Interviewer: Which surface of the target, a thioredoxin family protein from a Chloroflexota bacterium, does this nanobody cover?

The target sequence is: MRVELLWSAGCPHAREARALVDEVARALRLSPRVAEIAVEDEAAGRRLCFPGSPTIRVDGVDVEPGWEPCSDCTPRCRVYSTPAGLSGLPERGWVERALRSAAP

The starting nanobody is: QVQLVESGGGVVQPGRSLRLSCAASGSDGYINAMGWYRQAPGKQRELVASILTGTGYTNYADSVKGRFTISRDNSKNTMYLQMNSLKPEDTAVYYCYADVLVDVDETAYELRDYWGQGTQVTVSS

Here is the predicted structure of the unmutated complex.
Amino acid sequence: MRVELLWSAGCPHAREARALVDEVARALRLSPRVAEIAVEDEAAGRRLCFPGSPTIRVDGVDVEPGWEPCSDCTPRCRVYSTPAGLSGLPERGWVERALRSAAP
Amino acid sequence: QVQLVESGGGVVQPGRSLRLSCAASGSDGYINAMGWYRQAPGKQRELVASILTGTGYTNYADSVKGRFTISRDNSKNTMYLQMNSLKPEDTAVYYCYADVLVDVDETAYELRDYWGQGTQVTVSS
């Protein structure tokens, strides 16, 4: 499986998003390879269809259920709508479902 | 190493269409995204269109939205740019690119970009 962590320097939570991936992978006894991809300008954001920092993808698919493609894809800080409210991080359960579905 | 070969450039009248092709070869890693940049004389290189290989999601420069369509044929590992309603301001060298995830070690990938040689598109009467 391929895990991508897309992030922008001006936004918080990239380290926490990486820790979330690592923690969930450990709990599932998985050792995924991770690409940490810095998105630094508008062109990079458009090239990678970047909806904001941080973004976690498993096999190219965003972990957020019902994720919509960005229209602008400029580097920005991402806000997730979770059952507990607005957050700068995706839900643990979304990451778990994504990793579980990609696991052999 | 990934190699990219563009084709389909040429000279056309305004309002006409062209179809660019980019064939990718090699197996250096997983091609994560592909797309097109262009550079007109005296201007900076600009992104025209991109496509993610995993989802098929696309992005376009505002100046080409509604006129250009990027697509990919997975069976041939070939990407296309259909350019309709061409204008003189579309005149440029068009470069194919690919972003490739390359294994660094057992725990990491690195994203590397590869570029074609470019193909000339000229729109004039």
């Amino acid at each position: 499986m391929r895990v991508e962590l897309l992030w922008s320097a001006g936004c918080p939570h990239a380290r926490e998003a990486r820790a979330l991936v690592d923690e969930v992978a450990r709990a599932l006894r998985l050792s995924p390879r991770v690409a940490e991809i810095a998105v630094e300008d508008e062109a990079a954001g458009r090239r990678l269809c970047f909806p904001g920092s941080p973004t976690i993808r498993v096999d190219g698919v965003d972990v957020e259920p019902g994720w919509e493609p960005c229209s602008d894809c400029t580097p920005r800080c991402r806000v997730y709508s979770t059952p507990a409210g607005l957050s700068g991080l995706p839900e643990r359960g979304w990451v778990e479902r994504a990793l579980r579905s990609a696991a052999p | 190493q990934v190699q990219l070969v563009e084709s389909g450039g040429g000279v056309v009248q305004p309002g006409r269409s062209l179809r660019l092709s980019c064939a990718a070869s090699g197996s250096d890693g997983y091609i994560n995204a592909m797309g097109w940049y262009r550079q007109a004389p005296g201007k900076q290189r600009e992104l025209v269109a991109s496509i993610l290989t995993g989802t098929g999601y696309t992005n376009y420069a505002d100046s080409v939205k509604g006129r250009f369509t990027i697509s990919r044929d997975n069976s041939k590992n070939t990407m296309y740019l259909q350019m309709n309603s061409l204008k003189p301001e579309d005149t440029a060298v068009y470069y194919c690119y690919a972003d490739v995830l390359v294994d660094v070690d057992e725990t990491a990938y690195e994203l590397r970009d590869y570029w074609g040689q470019g193909t000339q598109v000229t729109v004039s009467s």

Designer: It covers a stretch of strands, an arginine-bearing helix and nearby loops. All structures and binding effects here come from assessing computer-built interfaces, not from measurement. Residues are numbered sequentially along each chain, without an antibody scheme.

Interviewer: We begin with Y97V. The binder's Tyr97, in CDR3, rests against the target's Arg47.

Designer: The predicted loss is large, and the variant finds no reliable binding position. Valine is probably too short to support the arginine as the ring does.

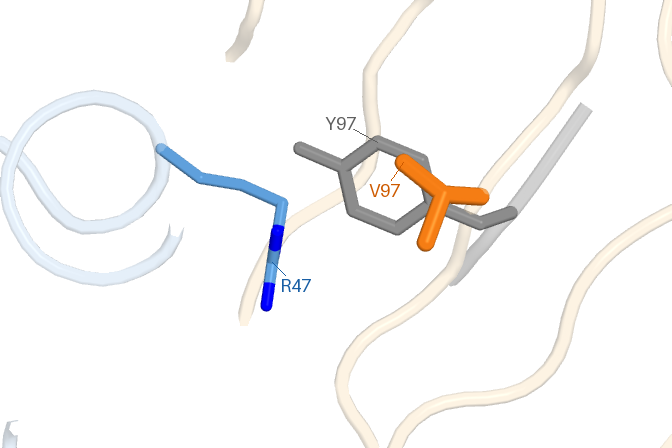
Y97V beside target Arg47, with the old side chain gray, the new one orange and target residues blue. The close-ups each come from a single predicted structure, whose polar contacts are dashed; the text counts only contacts that most of the models share.

Interviewer: What about Y109A? This CDR3 tyrosine lies over target Arg2, Arg33, Val34 and Ala35, and hydrogen-bonds to the backbone of Met1 and Val34.

Designer: Predicted binding is much stronger, making this the current lead. Alanine keeps only the backbone bond to Val34, but binder Leu101 now reaches target Arg2, and binder Asp103 forms a salt bridge with it. The ring may have obstructed that pairing.

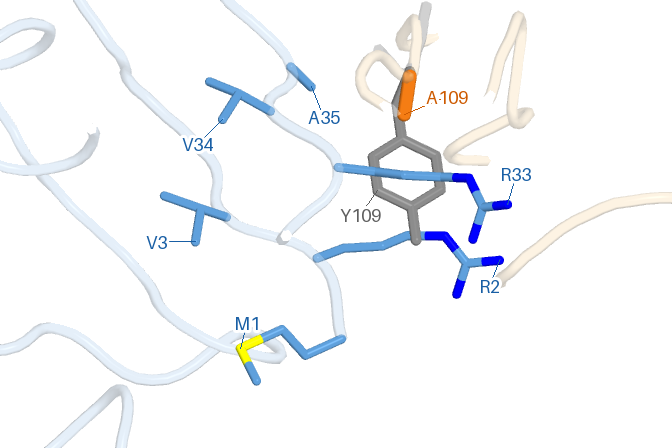
Y109A with target Met1, Arg2, Arg33, Val34 and Ala35.

Interviewer: Next is N59V, in CDR2, where the asparagine leans on target Arg46.

Designer: Predicted binding is reduced. Valine touches Arg46 and also target Cys49, but the backbone hydrogen bond from binder Tyr60 to Arg46 disappears. Asparagine's polar amide may suit this charged neighborhood better.

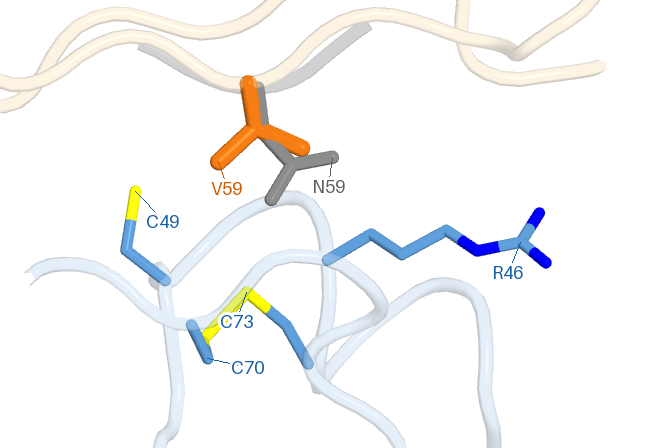
N59V with target Arg46 and Cys49.

Interviewer: And E106R/A109Y? In CDR3, Glu106 grazes target Ser31 and Arg33, while Ala109 has its backbone bond to Val34.

Designer: That brings a large predicted loss. Binder Arg106 hydrogen-bonds to Arg33 through its backbone, and the tyrosine covers the strands again, while binder Leu101 and Asp103 lose target Arg2. The ring is a likely culprit, though added positive charge near Arg33 could also hurt.

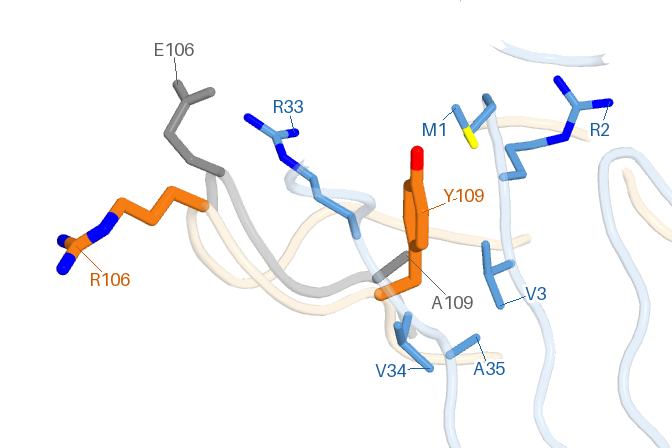
E106R/A109Y with target Arg2, Arg33, Val34 and Ala35.

Interviewer: How does A109Y/R112P fare? Ala109 bonds to the target's Val34 backbone, and Arg112, also in CDR3, has no lasting target contact.

Designer: Predicted binding is far weaker, with no dependable placement to inspect. Proline might distort the loop, but its effect cannot be separated from the tyrosine's.

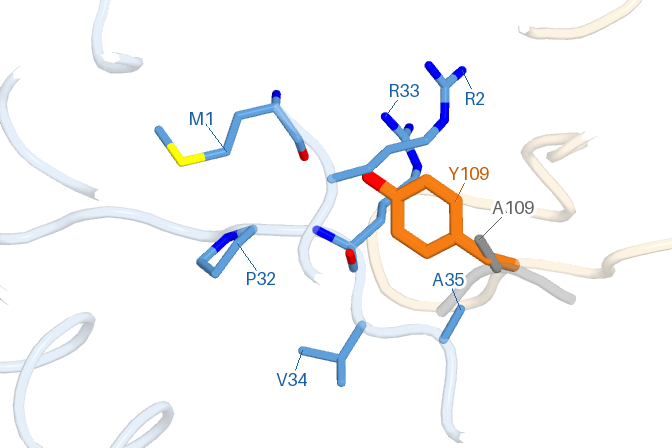
A109Y near target Arg2, Arg33 and Val34, with the variant overlaid on the earlier design's pose.

Interviewer: In CDR2, consider L52P/N59S. Leu52 sits against target Leu48 and Cys49, and Asn59 against Arg46.

Designer: Predicted binding is weaker. Proline keeps only Cys49, serine hardly reaches Arg46, and binder Thr55 replaces Tyr57 against target Trp67. Both new side chains may cover too little surface, though neither is isolated here.

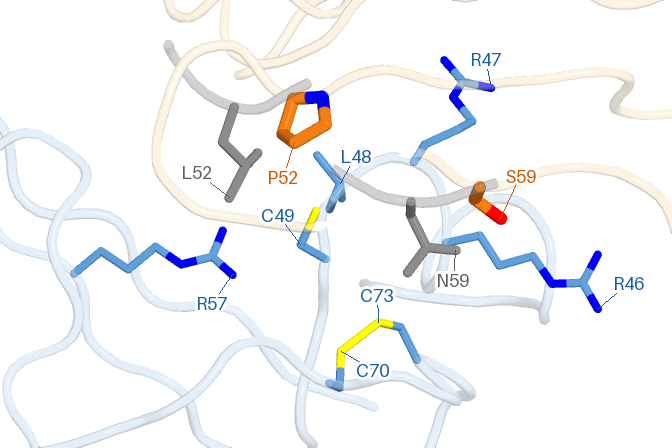
L52P/N59S with target Arg46, Leu48 and Cys49.

Interviewer: What happens with T107Q? This CDR3 threonine makes a backbone-to-backbone hydrogen bond with target Val34.

Designer: Predicted binding is essentially unchanged, so the current lead stays. Glutamine makes the same bond, suggesting that the main chain matters most here.

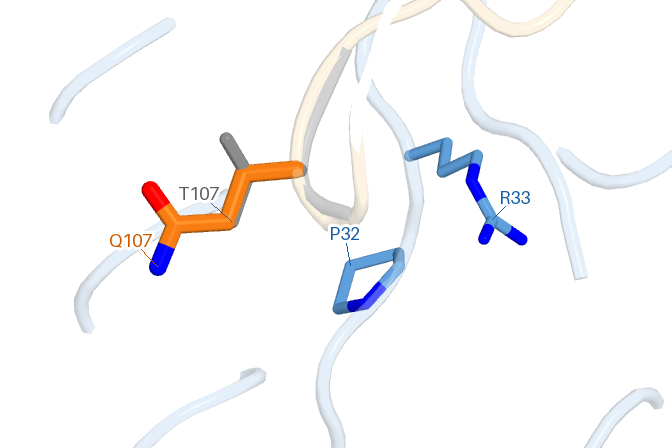
T107Q beside target Pro32 and Arg33.

Interviewer: Take Y57H/A109Y. Tyr57, in CDR2, contacts target Trp67 and Pro69, and Ala109 pairs with the Val34 backbone.

Designer: Predicted binding is sharply reduced. Histidine keeps only Pro69, and with tyrosine back across the strands, binder Leu101 and Asp103 again lose target Arg2. Every variant restoring that tyrosine fares badly, consistent with its bulk getting in the way, although histidine may add a cost.

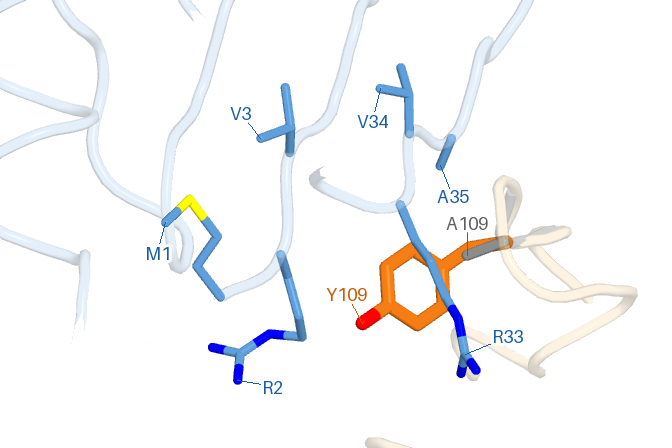
A109Y with target Arg2, Arg33, Val34 and Ala35.

Interviewer: What does G54A do? This CDR2 glycine only brushes target Val61.

Designer: It gives a predicted gain and joins Y109A in the current lead. Alanine settles against target Gly60. Its methyl group probably fills a small gap, and it may also steady the loop.

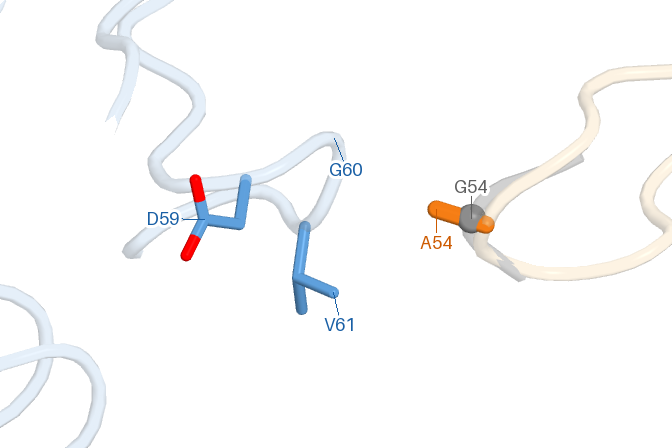
G54A with target Asp59, Gly60 and Val61.

Interviewer: Now L111F, in CDR3, where leucine makes a hydrophobic contact with target Ile37.

Designer: Predicted binding is weaker, even though phenylalanine reaches target Glu4, Ala35 and Glu36 as well as Ile37. The extra contacts don't explain the result; perhaps a large ring fits poorly beside those glutamates.

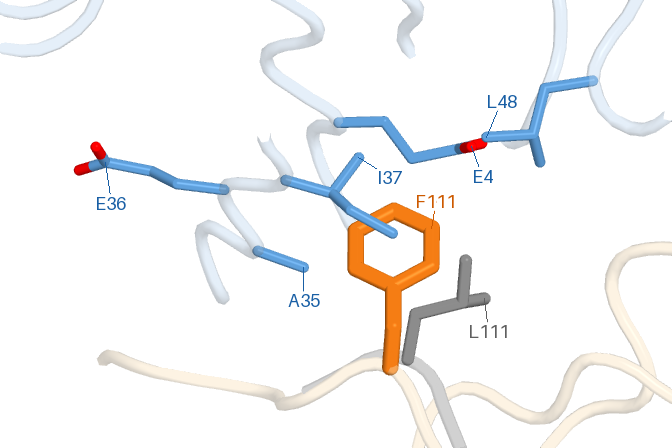
L111F with target Glu4, Ala35, Glu36 and Ile37.

Interviewer: And D113G? This CDR3 aspartate sits just within reach of target Arg47.

Designer: Predicted binding is about the same, and the change is not kept. Glycine makes no persistent contact, while binder Leu47 gains target Ala43 and binder Ser50 and Asp99 adjust around Arg47. The aspartate seems to contribute little.

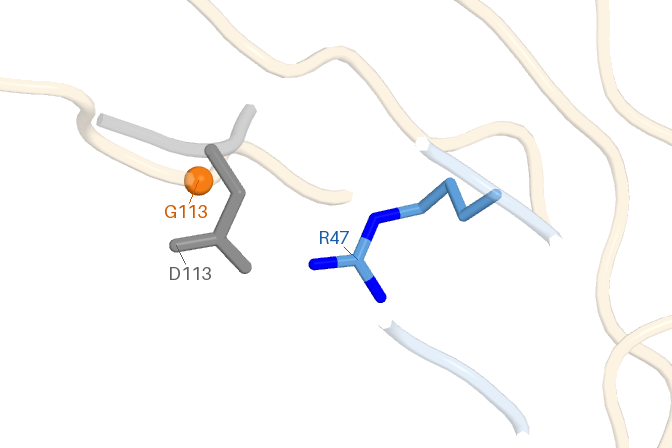
D113G near target Arg47.

Interviewer: What about L111S, replacing the leucine that meets target Ile37?

Designer: The predicted loss is large. Serine still touches Ile37, but elsewhere the salt bridges from binder Asp62 to target Arg46 and binder Asp99 to target Arg47 vanish. Together with the phenylalanine result, this suggests that a medium-sized hydrophobic side chain seats the loop best.

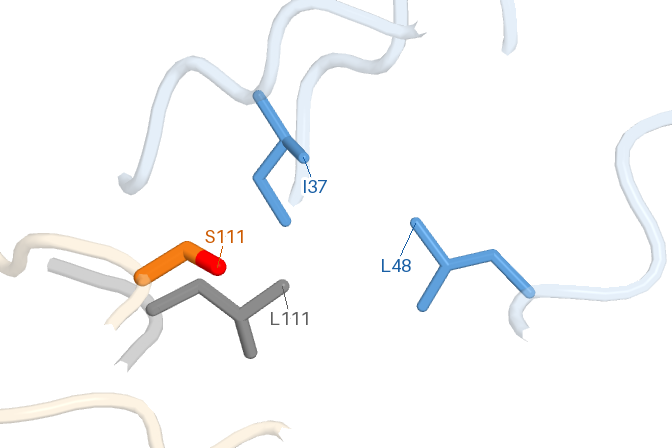
L111S with target Ile37 and Leu48.

Interviewer: Then comes D113S, at the aspartate that skims target Arg47.

Designer: Predicted binding is effectively unchanged, leaving the current lead in place. Serine hydrogen-bonds to Arg47, but a bond at the interface's edge may be worth little more than one to water.

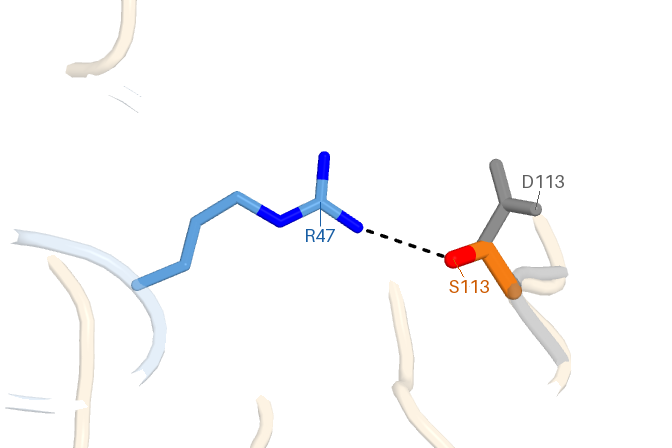
D113S near target Arg47.

Interviewer: How about A33G/D113G? Ala33, in CDR1, and Asp113 each make only glancing contact with target Arg47.

Designer: Predicted binding is improved, and both changes enter the current lead. Neither glycine holds a target contact, but binder Tyr97 gains a hydrogen bond to Arg47 and binder Leu47 meets target Ala43, while some interactions with target Arg46 go. Since D113G alone makes little difference, A33G appears to matter, by itself or in combination, perhaps by giving Arg47 room.

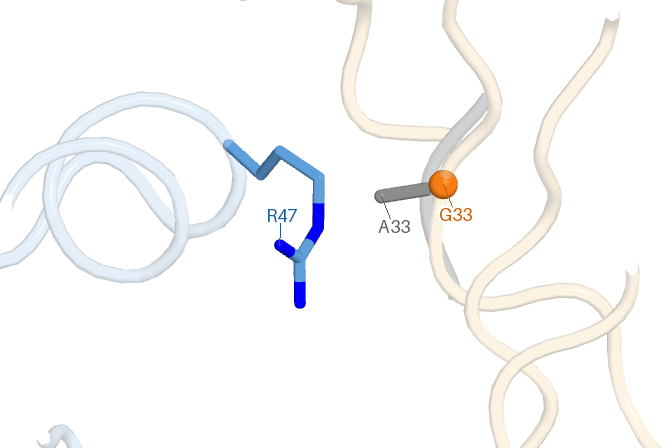
A33G near target Arg47.

Interviewer: Consider S50Y/N59S, in CDR2. Ser50 lies against target Arg47, and Asn59 now both touches and hydrogen-bonds to Arg46.

Designer: This step gives a predicted loss. Tyrosine still contacts Arg47, but serine gives up the bond to Arg46. Binder Leu52 loses target Cys49, and binder Tyr57 shifts from target Trp67 to Cys49. Crowding by the ring, loss of the amide, or both could be responsible.

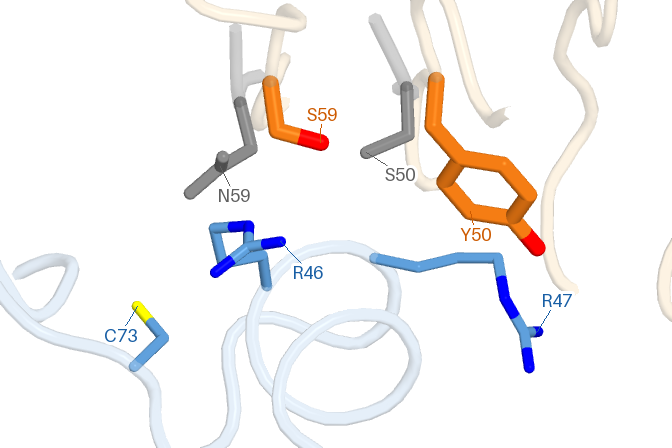
S50Y/N59S with target Arg46 and Arg47.

Interviewer: And Y97I? The binder's tyrosine now both rests against target Arg47 and hydrogen-bonds to it.

Designer: Predicted binding is reduced. Isoleucine keeps the contact but cannot make the hydrogen bond. Like valine, it lacks the aromatic face and hydroxyl that seem to suit this arginine.

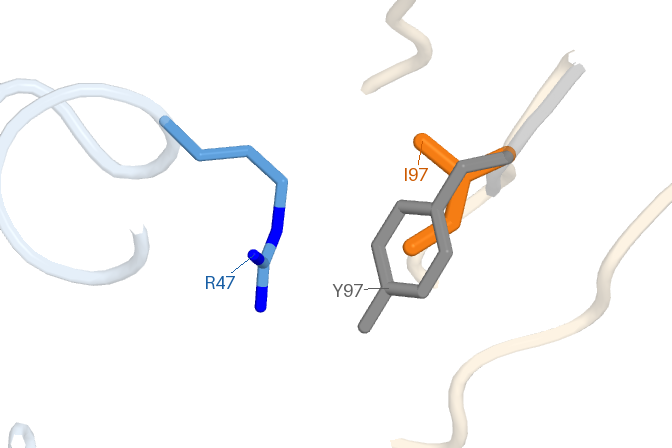
Y97I beside target Arg47.

Interviewer: Which design comes out best overall?

Designer: The one carrying A33G/G54A/Y109A/D113G. Its predicted binding is far stronger than the starting design's, and its interface is modelled with confidence.

Its sequence is: QVQLVESGGGVVQPGRSLRLSCAASGSDGYINGMGWYRQAPGKQRELVASILTATGYTNYADSVKGRFTISRDNSKNTMYLQMNSLKPEDTAVYYCYADVLVDVDETAAELRGYWGQGTQVTVSS

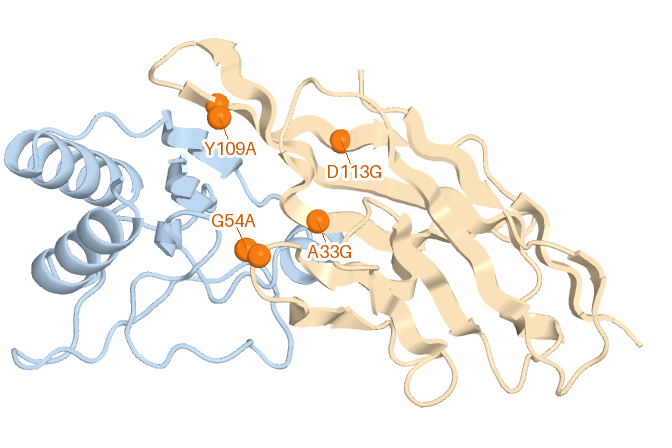
The final complex, with the target pale blue, the binder pale orange and side chains that differ from the start as orange spheres.

Interviewer: So what does this target want from a binder?

Designer: The predictions favor surrounding target Arg47 with tyrosines at binder positions 37 and 97 and an aspartate at 99, with glycines nearby at 33 and 113. Target Arg46 seems best served by the amide of binder Asn59.

Along the strands, they favor backbone bonds from binder positions 107 and 109 to target Val34. A small side chain at 109 appears to let binder Asp103 pair with both target Arg2 and Arg33. Binder Leu111 suits target Ile37 and Leu48, and binder Ala54 suits target Gly60. The best design also keeps binder Leu52 against target Leu48 and Cys49, and binder Tyr57 against target Trp67 and Pro69, though those positions change only in pairs.

In the binder, the predictions argue against tyrosine at 109, valine or isoleucine at 97, valine at 59, and either a ring or a small polar group at 111. Additional contacts alone are no guarantee of stronger predicted binding.